User: How does the starting design sit on its target, an archaeal HTH arsR-type domain-containing protein?
Target: MFDADNQMMFELESRRRIYEIVTQNAGIHFREVERKSRLSVAVTKHNLDYLTKHDIIKSERDGRNLRYYPLHFNLQNTKIMNLLRQEGIRKILLCMLSKDRTFFSNIVKSTGLSASTVSEHLKRLEEKNIIKPHNKDNKTYYSLIINKNDLVRLLIAYRESFLDRLVDRIIDTWEF
Starting binder: DDDDESVGGMTKKEQRAMRELFRIHRENPDLSALELFKVLKDLRRSFGFSAKQGEKLKFYFLMYVKSQQ

Modelled complex:
């Protein structure tokens, strides 16, 4: 029947698979790890807990849920990636990458989000020191506080994990 | 295009190397983690693994040693 080597091989393979999913999808939450790994809930949980306990990956709380990162993923990139995982916020950030000055009306038009949703997201981005507002001629425009090239480098590094054609378009046309 | 690679896992060549490491450890249970790492390096050399495969084996080795503690 089973020998101990086959069980150990399964454990090593399962653990590496989950590790690679986390490193390729920084900020991923548990259910997505389970889905991508095609492992059971129990095996997925066991390996995420194991990797976290042994300081191979780290987790950060996002409300009631944990998001998983490579151990040395810095705090700034962790914050930015958490935001990029939220589709509405991602659309706003992508809009701001394509323009030096981004007016509120441009964001609403470009993203297709409601004005109230855009306003709410912009408030959160401002509170997190990602963007700053400017007033000109009784109109508000926004700029990124963070370095645009650094943001695009994150998009490139995790391009496959977004499954987002706007991300692909920005990457394909970006001049550093 | 060295060995066949199983989906999401070790190649057949990598599996053979890891099985040999497990056998050596079973036959020599007093080997330290450092001594076992030297065994892994010898296996890497004798099997002719690429640098990429070497890094995969290092991860498997680390997980194996931690599981034996």
């Amino acid at each position: 029947m089973f020998d101990a080597d086959n069980q150990m091989m399964f454990e090593l393979e399962s653990r590496r698979r989950i590790y690679e999913i986390v490193t390729q999808n920084a900020g991923i939450h548990f259910r997505e790890v389970e889905r991508k790994s095609r492992l059971s809930v129990a095996v997925t949980k066991h390996n995420l807990d194991y990797l976290t306990k042994h300081d191979i990956i780290k987790s950060e709380r996002d409300g009631r849920n944990l998001r998983y990162y490579p151990l040395h993923f810095n705090l700034q990139n962790t914050k930015i990636m958490n935001l990029l995982r939220q589709e509405g916020i991602r659309k706003i950030l992508l809009c701001m990458l394509s323009k030096d000055r981004t007016f509120f009306s441009n964001i609403v038009k470009s993203t297709g989000l409601s004005a109230s949703t855009v306003s709410e997201h912009l408030k959160r981005l401002e509170e997190k020191n990602i963007i700053k507002p400017h007033n000109k001629d009784n109109k508000t425009y926004y700029s990124l506080i963070i370095n645009k090239n650094d943001l695009v480098r994150l998009l490139i590094a995790y391009r496959e994990s977004f499954l987002d054609r706007l991300v692909d378009r920005i990457i394909d046309t970006w001049e550093f | 295009d060295d060995d066949d690679e199983s989906v999401g896992g070790m190649t057949k060549k990598e599996q053979r190397a890891m099985r040999e490491l497990f056998r050596i450890h079973r036959e020599n249970p007093d080997l330290s983690a450092l001594e076992l790492f030297k065994v892994l390096k010898d296996l890497r050399r004798s099997f002719g693994f690429s640098a990429k495969q070497g890094e995969k084996l290092k991860f498997y080795f680390l997980m194996y040693v931690k599981s034996q503690q």

Model: Binder Met10 and helix 1, notably Phe22, cover the target helix around Met9 and Leu12. Binder helix 3 lies against target Arg15, Arg16, Tyr19, Tyr50 and His54. Every structure and outcome here is computed, and none is measured in a lab.

User: The first round is R19A+F59W. Binder Arg19, in helix 1, hydrogen-bonds to target Asn6, while Phe59, in helix 3, rests against target Arg15, Arg16 and Tyr19. What happens?

Model: Predicted binding is about level, so the start remains the running best. In a shifted pose, Trp59 keeps those partners, Ala19 only grazes target Asp5 and Met9, and binder Met18 leaves Met9. Either both edits are tolerated or their effects cancel.

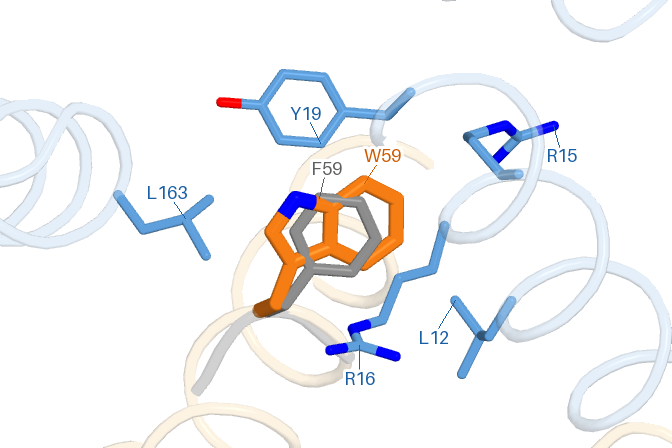
F59W beside target Arg15, Arg16 and Tyr19, with the old side chain gray, the new one orange and the target's residues blue. Each close-up shows one of several predicted models, with close polar atoms joined by dashes; the description keeps to bonds found in a majority of the models.

User: What about V7Q? Binder Val7, in the first strand, just brushes target Arg17.

Model: No real change is predicted, and the edit is dropped. The pose moves and Gln7 finds no lasting partner, suggesting this position contributes little.

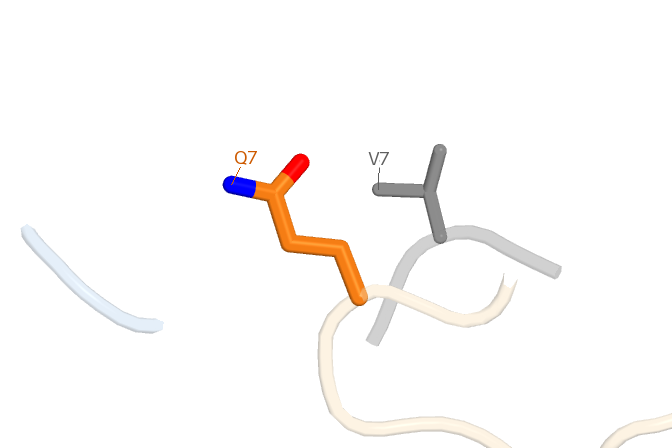
V7Q, with no target residue near enough to draw.

User: And G8Y+F22I? Binder Gly8, in a loop, skims target Glu13 and Arg17. Phe22 nestles among target Asp5, Met8, Met9 and Leu12.

Model: The pair is predicted to bind more weakly and is set aside. There is no reliable pose to read. Isoleucine may fill that largely greasy patch less well than a flat ring, but the edits can't be separated.

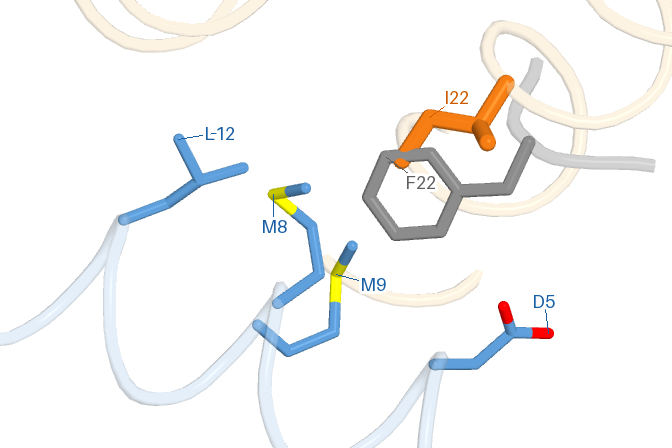
F22I with target Asp5, Met8, Met9 and Leu12.

User: F22Y+K66Q changes that same ring, plus binder Lys66, which leans on target His54 from helix 3. How does it fare?

Model: It brings a large predicted loss and is discarded. Its placement is uncertain. A hydroxyl could be costly among the target's methionines and leucine, though Gln66 may also be responsible.

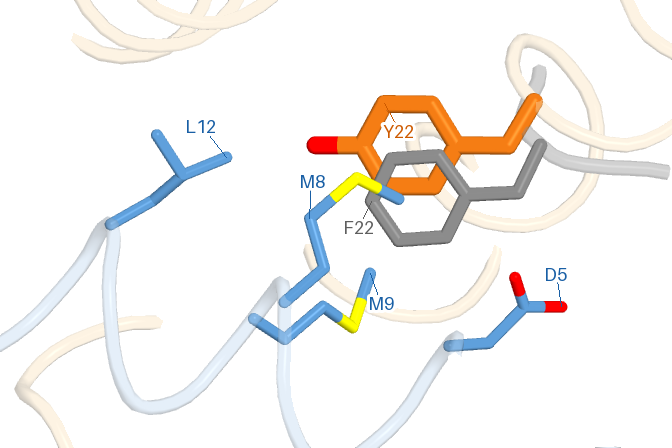
F22Y with target Asp5, Met8, Met9 and Leu12.

User: Y60F+S67A removes hydroxyls from helix 3. Binder Tyr60 touches target Leu12 and Arg16, and Ser67 has a backbone hydrogen bond with target Tyr50. What follows?

Model: This is predicted to impair binding, so the start stays. No dependable pose emerges. Alanine retains a backbone, which points tentatively toward position 60.

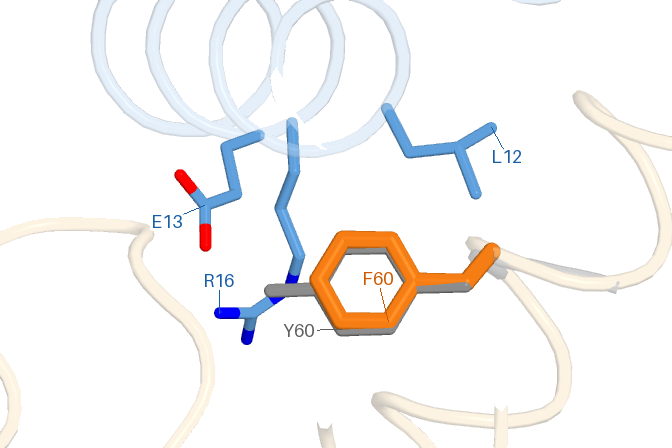
Y60F overlaid on the earlier pose, near target Leu12, Glu13 and Arg16.

User: What does Y60F do alone, with that ring starting against target Leu12 and Arg16?

Model: It too is predicted to bind worse and is dropped. The pose is unsettled, but the only change is the missing hydroxyl, which probably suits the charged surroundings of target Glu13 and Arg16.

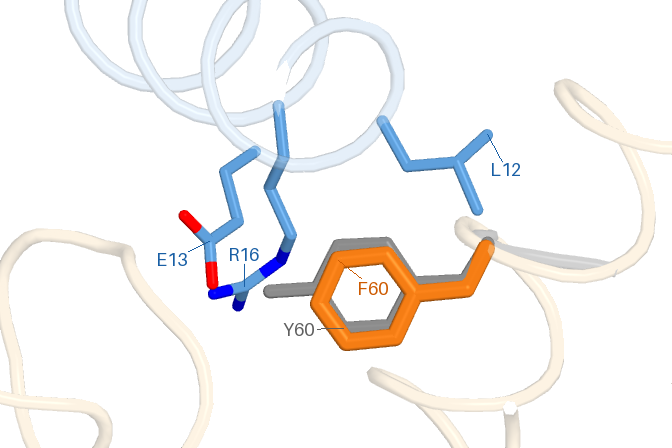
Y60F alone, overlaid near target Leu12, Glu13 and Arg16.

User: And S67Y, at the binder serine whose backbone bonds with target Tyr50?

Model: Predicted binding holds roughly steady, and the edit isn't kept. Tyr67 preserves that bond and reaches target Met8. As the pose shifts, binder Gly8, Arg19 and Phe37 gain contacts, while Met10 loses target Leu12. There seems to be room for a ring, but little reward.

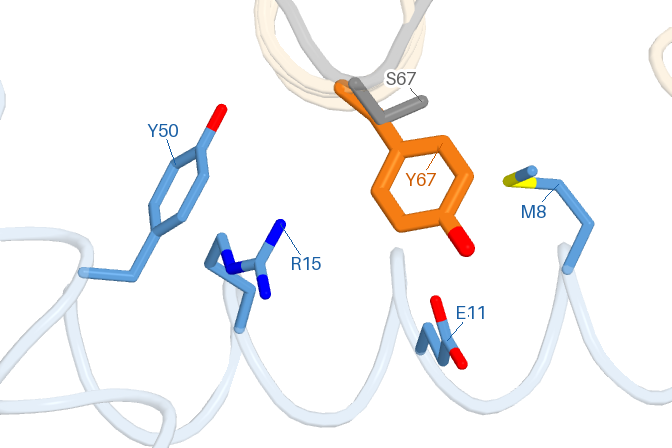
S67Y with target Met8, Glu11, Arg15 and Tyr50.

User: What about F59Y+Y60F? Binder Phe59 meets target Arg15, Arg16 and Tyr19, and Tyr60 meets Leu12 and Arg16.

Model: The variant is predicted to bind much more weakly and is rejected. No trustworthy pose is available. Since the loss exceeds that of Y60F alone, a hydroxyl at 59 seems to add harm, at least in this pairing.

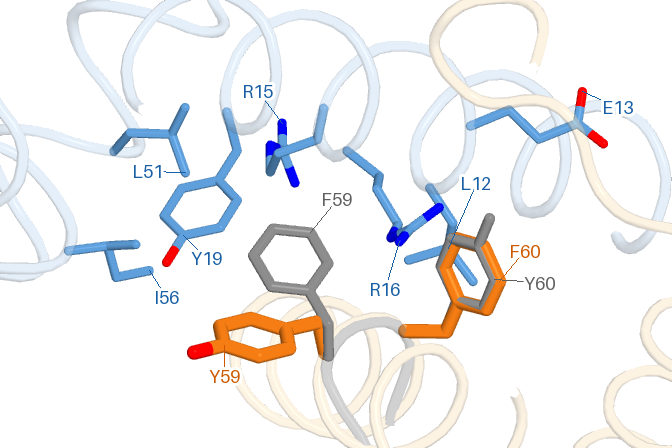
F59Y+Y60F overlaid near target Leu12, Arg15, Arg16 and Tyr19.

User: Next is R19M+Y64V. Binder Arg19 bonds to target Asn6, and Tyr64, in helix 3, covers target Met8 and Leu12.

Model: A large loss is predicted, leaving the start in place. The new contacts are uncertain. Arg19 was removed at little apparent cost in the first round, so suspicion falls on valine, which is small and a poor helix former. Neither edit is isolated, however.

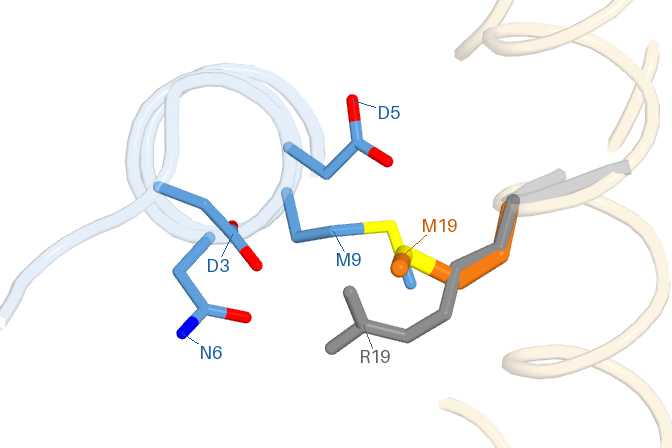
R19M overlaid near target Asp3, Asp5, Asn6 and Met9.

User: How about F22W+Y60F, changing both binder rings that flank target Leu12?

Model: It is predicted to bind worse and isn't carried forward. The binder has no clear placement. Y60F alone gives a similar loss, so this says little about tryptophan beyond showing no rescue.

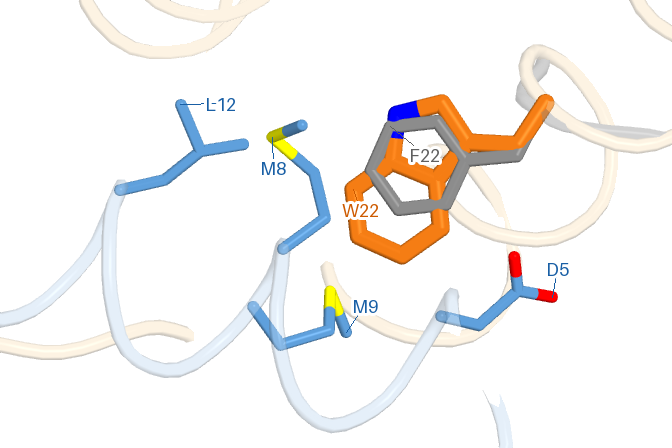
F22W with target Asp5, Met8, Met9 and Leu12.

User: And M10Y+Q15R? Binder Met10, in the second strand, touches target Met9, Leu12 and Glu13, with a backbone bond to Glu13. Gln15, in helix 1, touches Met9.

Model: The prediction is essentially unchanged, so neither is kept. Both new residues contact target Met9, and Tyr10 bonds to its backbone and touches Glu13. The shifted binder gains contacts through Phe37 and Phe61, but Tyr60 loses target Arg16, and Tyr64 loses Met8 and Leu12. These trades may cancel.

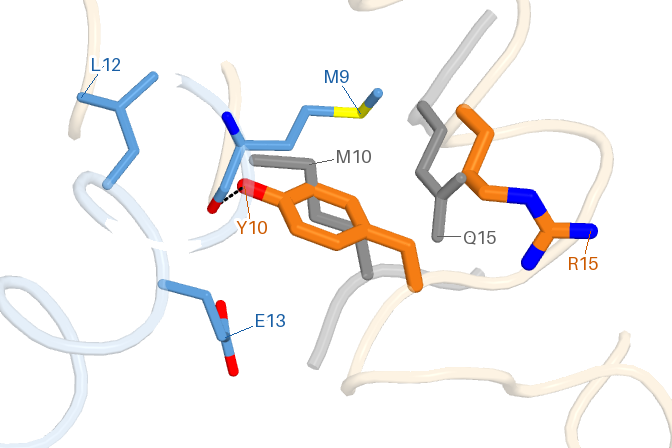
M10Y+Q15R with target Met9, Leu12 and Glu13.

User: L34M+L57Y alters binder leucines in helices 2 and 3, neither in steady contact with the target. What happens?

Model: The pair is predicted to bind more tightly and becomes the running best. Met34 only grazes target Ile171, and Tyr57 has no stable partner, so their contacts don't explain it. The effect may be indirect: the pose shifts, binder Arg19 forms salt bridges with target Asp3 and Asp5, and Tyr60 hydrogen-bonds to Glu13, although Met10 loses Leu12.

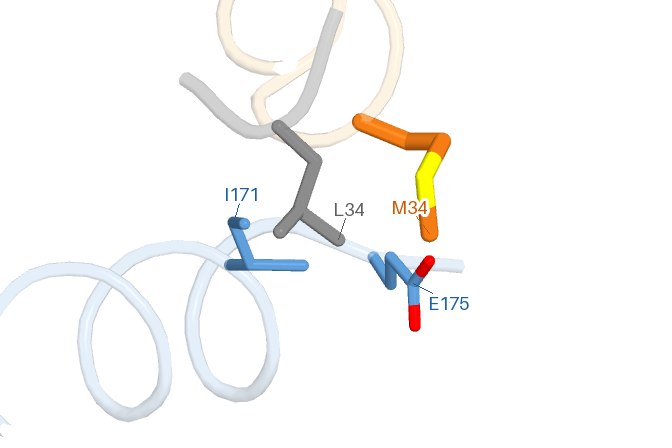
L34M with target Ile171 and Glu175.

User: What does L62F do on that background? Binder Leu62, in helix 3, lies against target Leu166 and Ile170.

Model: It yields a predicted gain and is carried forward. The pose adjusts, and Phe62 reaches target Ile56. The larger side chain plausibly fills this hydrophobic space more fully.

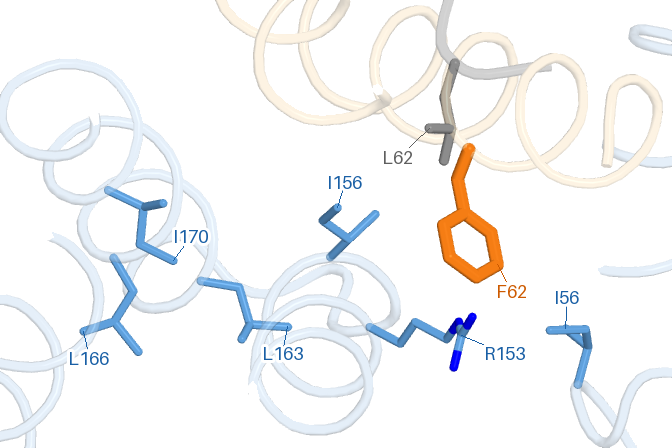
L62F with target Ile56, Leu166 and Ile170.

User: And G8Y+L21F? Binder Gly8 now has a backbone bond with target Arg17, while Leu21, in helix 1, makes no regular target contact.

Model: Together they are predicted to improve binding, giving a new running best. The pose moves and Tyr8 settles against target Asn6 and Phe10, while Phe21 has no steady partner. The added ring packing may help, though Phe21 could act within the binder. This also hints that F22I caused the earlier predicted loss, albeit on a different background.

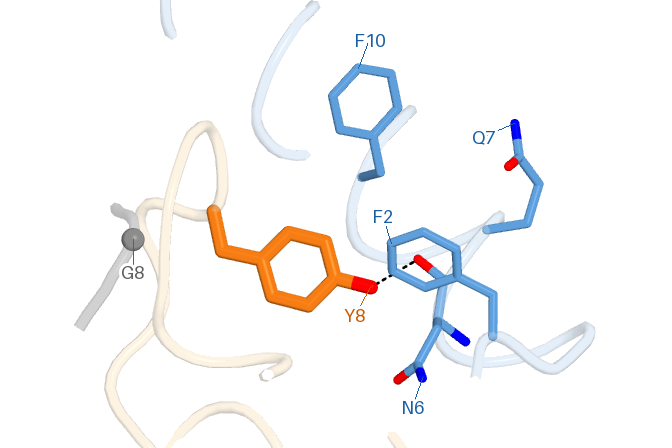
G8Y with target Phe2, Asn6, Gln7 and Phe10.

User: What about F62M+K66L? Binder Phe62 now touches target Ile56, Leu166 and Ile170, and Lys66 touches Ile170.

Model: This is predicted to bind better, and both edits are kept. Met62 lies against target Val152, Leu155 and Ile156, and Leu66 against Tyr50 and His54. Binder helix 2 leaves target Ile171, with Met34 reaching Lys91 and Cys95 and Ala33 making a backbone bond with Ser98. Binder Tyr64 loses Leu12. Flexible methionine and uncharged leucine may allow this new seating, but neither earns the credit alone.

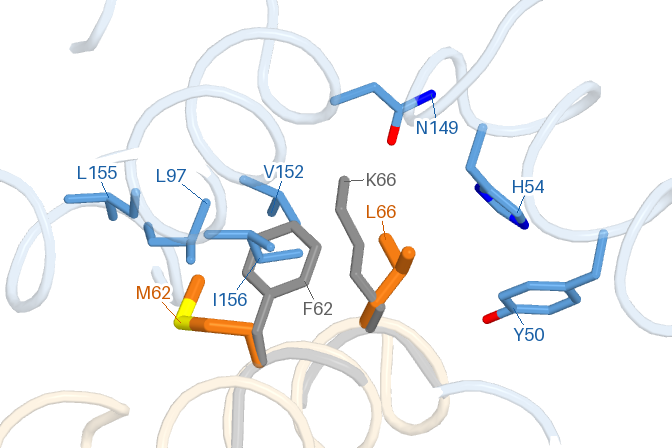
F62M+K66L with target Tyr50, His54, Val152, Leu155 and Ile156.

User: Which design is best overall?

Model: The one carrying G8Y+L21F+L34M+L57Y+L62M+K66L. It is predicted to bind far better than the start, with a confidently modelled interface.
Final binder: DDDDESVYGMTKKEQRAMREFFRIHRENPDLSAMELFKVLKDLRRSFGFSAKQGEKYKFYFMMYVLSQQ

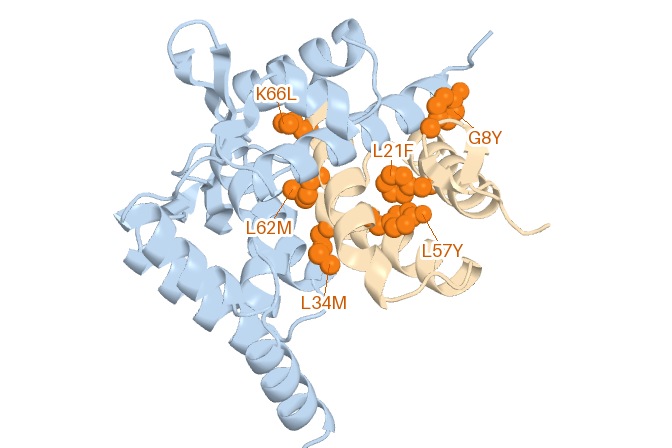
The whole final complex, with the target pale blue, the binder pale orange and side chains that differ from the start as orange spheres.

User: So what does this target want from a binder?

Model: The predictions favor hydrophobic cover for the target's Met8, Met9 and Leu12, supplied by binder Phe22 with Met10, Met18, Tyr60 and Tyr64. They favor an aromatic ring at 59 against target Arg15, Arg16 and Tyr19. Most clearly, they favor tyrosine at 60, whose hydroxyl can reach target Glu13. Binder Arg19 and Arg26 complement the acidic patch around target Asp5.

The best model also uses nonpolar side chains at 62, against target Val152, Leu155 and Ile156, and at 66, against Tyr50 and His54. Binder Met34, Phe37 and Phe61 gather on target Leu94, and Tyr8 meets target Phe2 and Phe10. Phe21 and Tyr57 may help indirectly, though neither is tested alone.

Above all, the predictions argue against removing the Tyr60 hydroxyl. Replacing Phe22, shrinking Tyr64 or adding a hydroxyl at 59 also looks risky, although that evidence comes only from paired edits.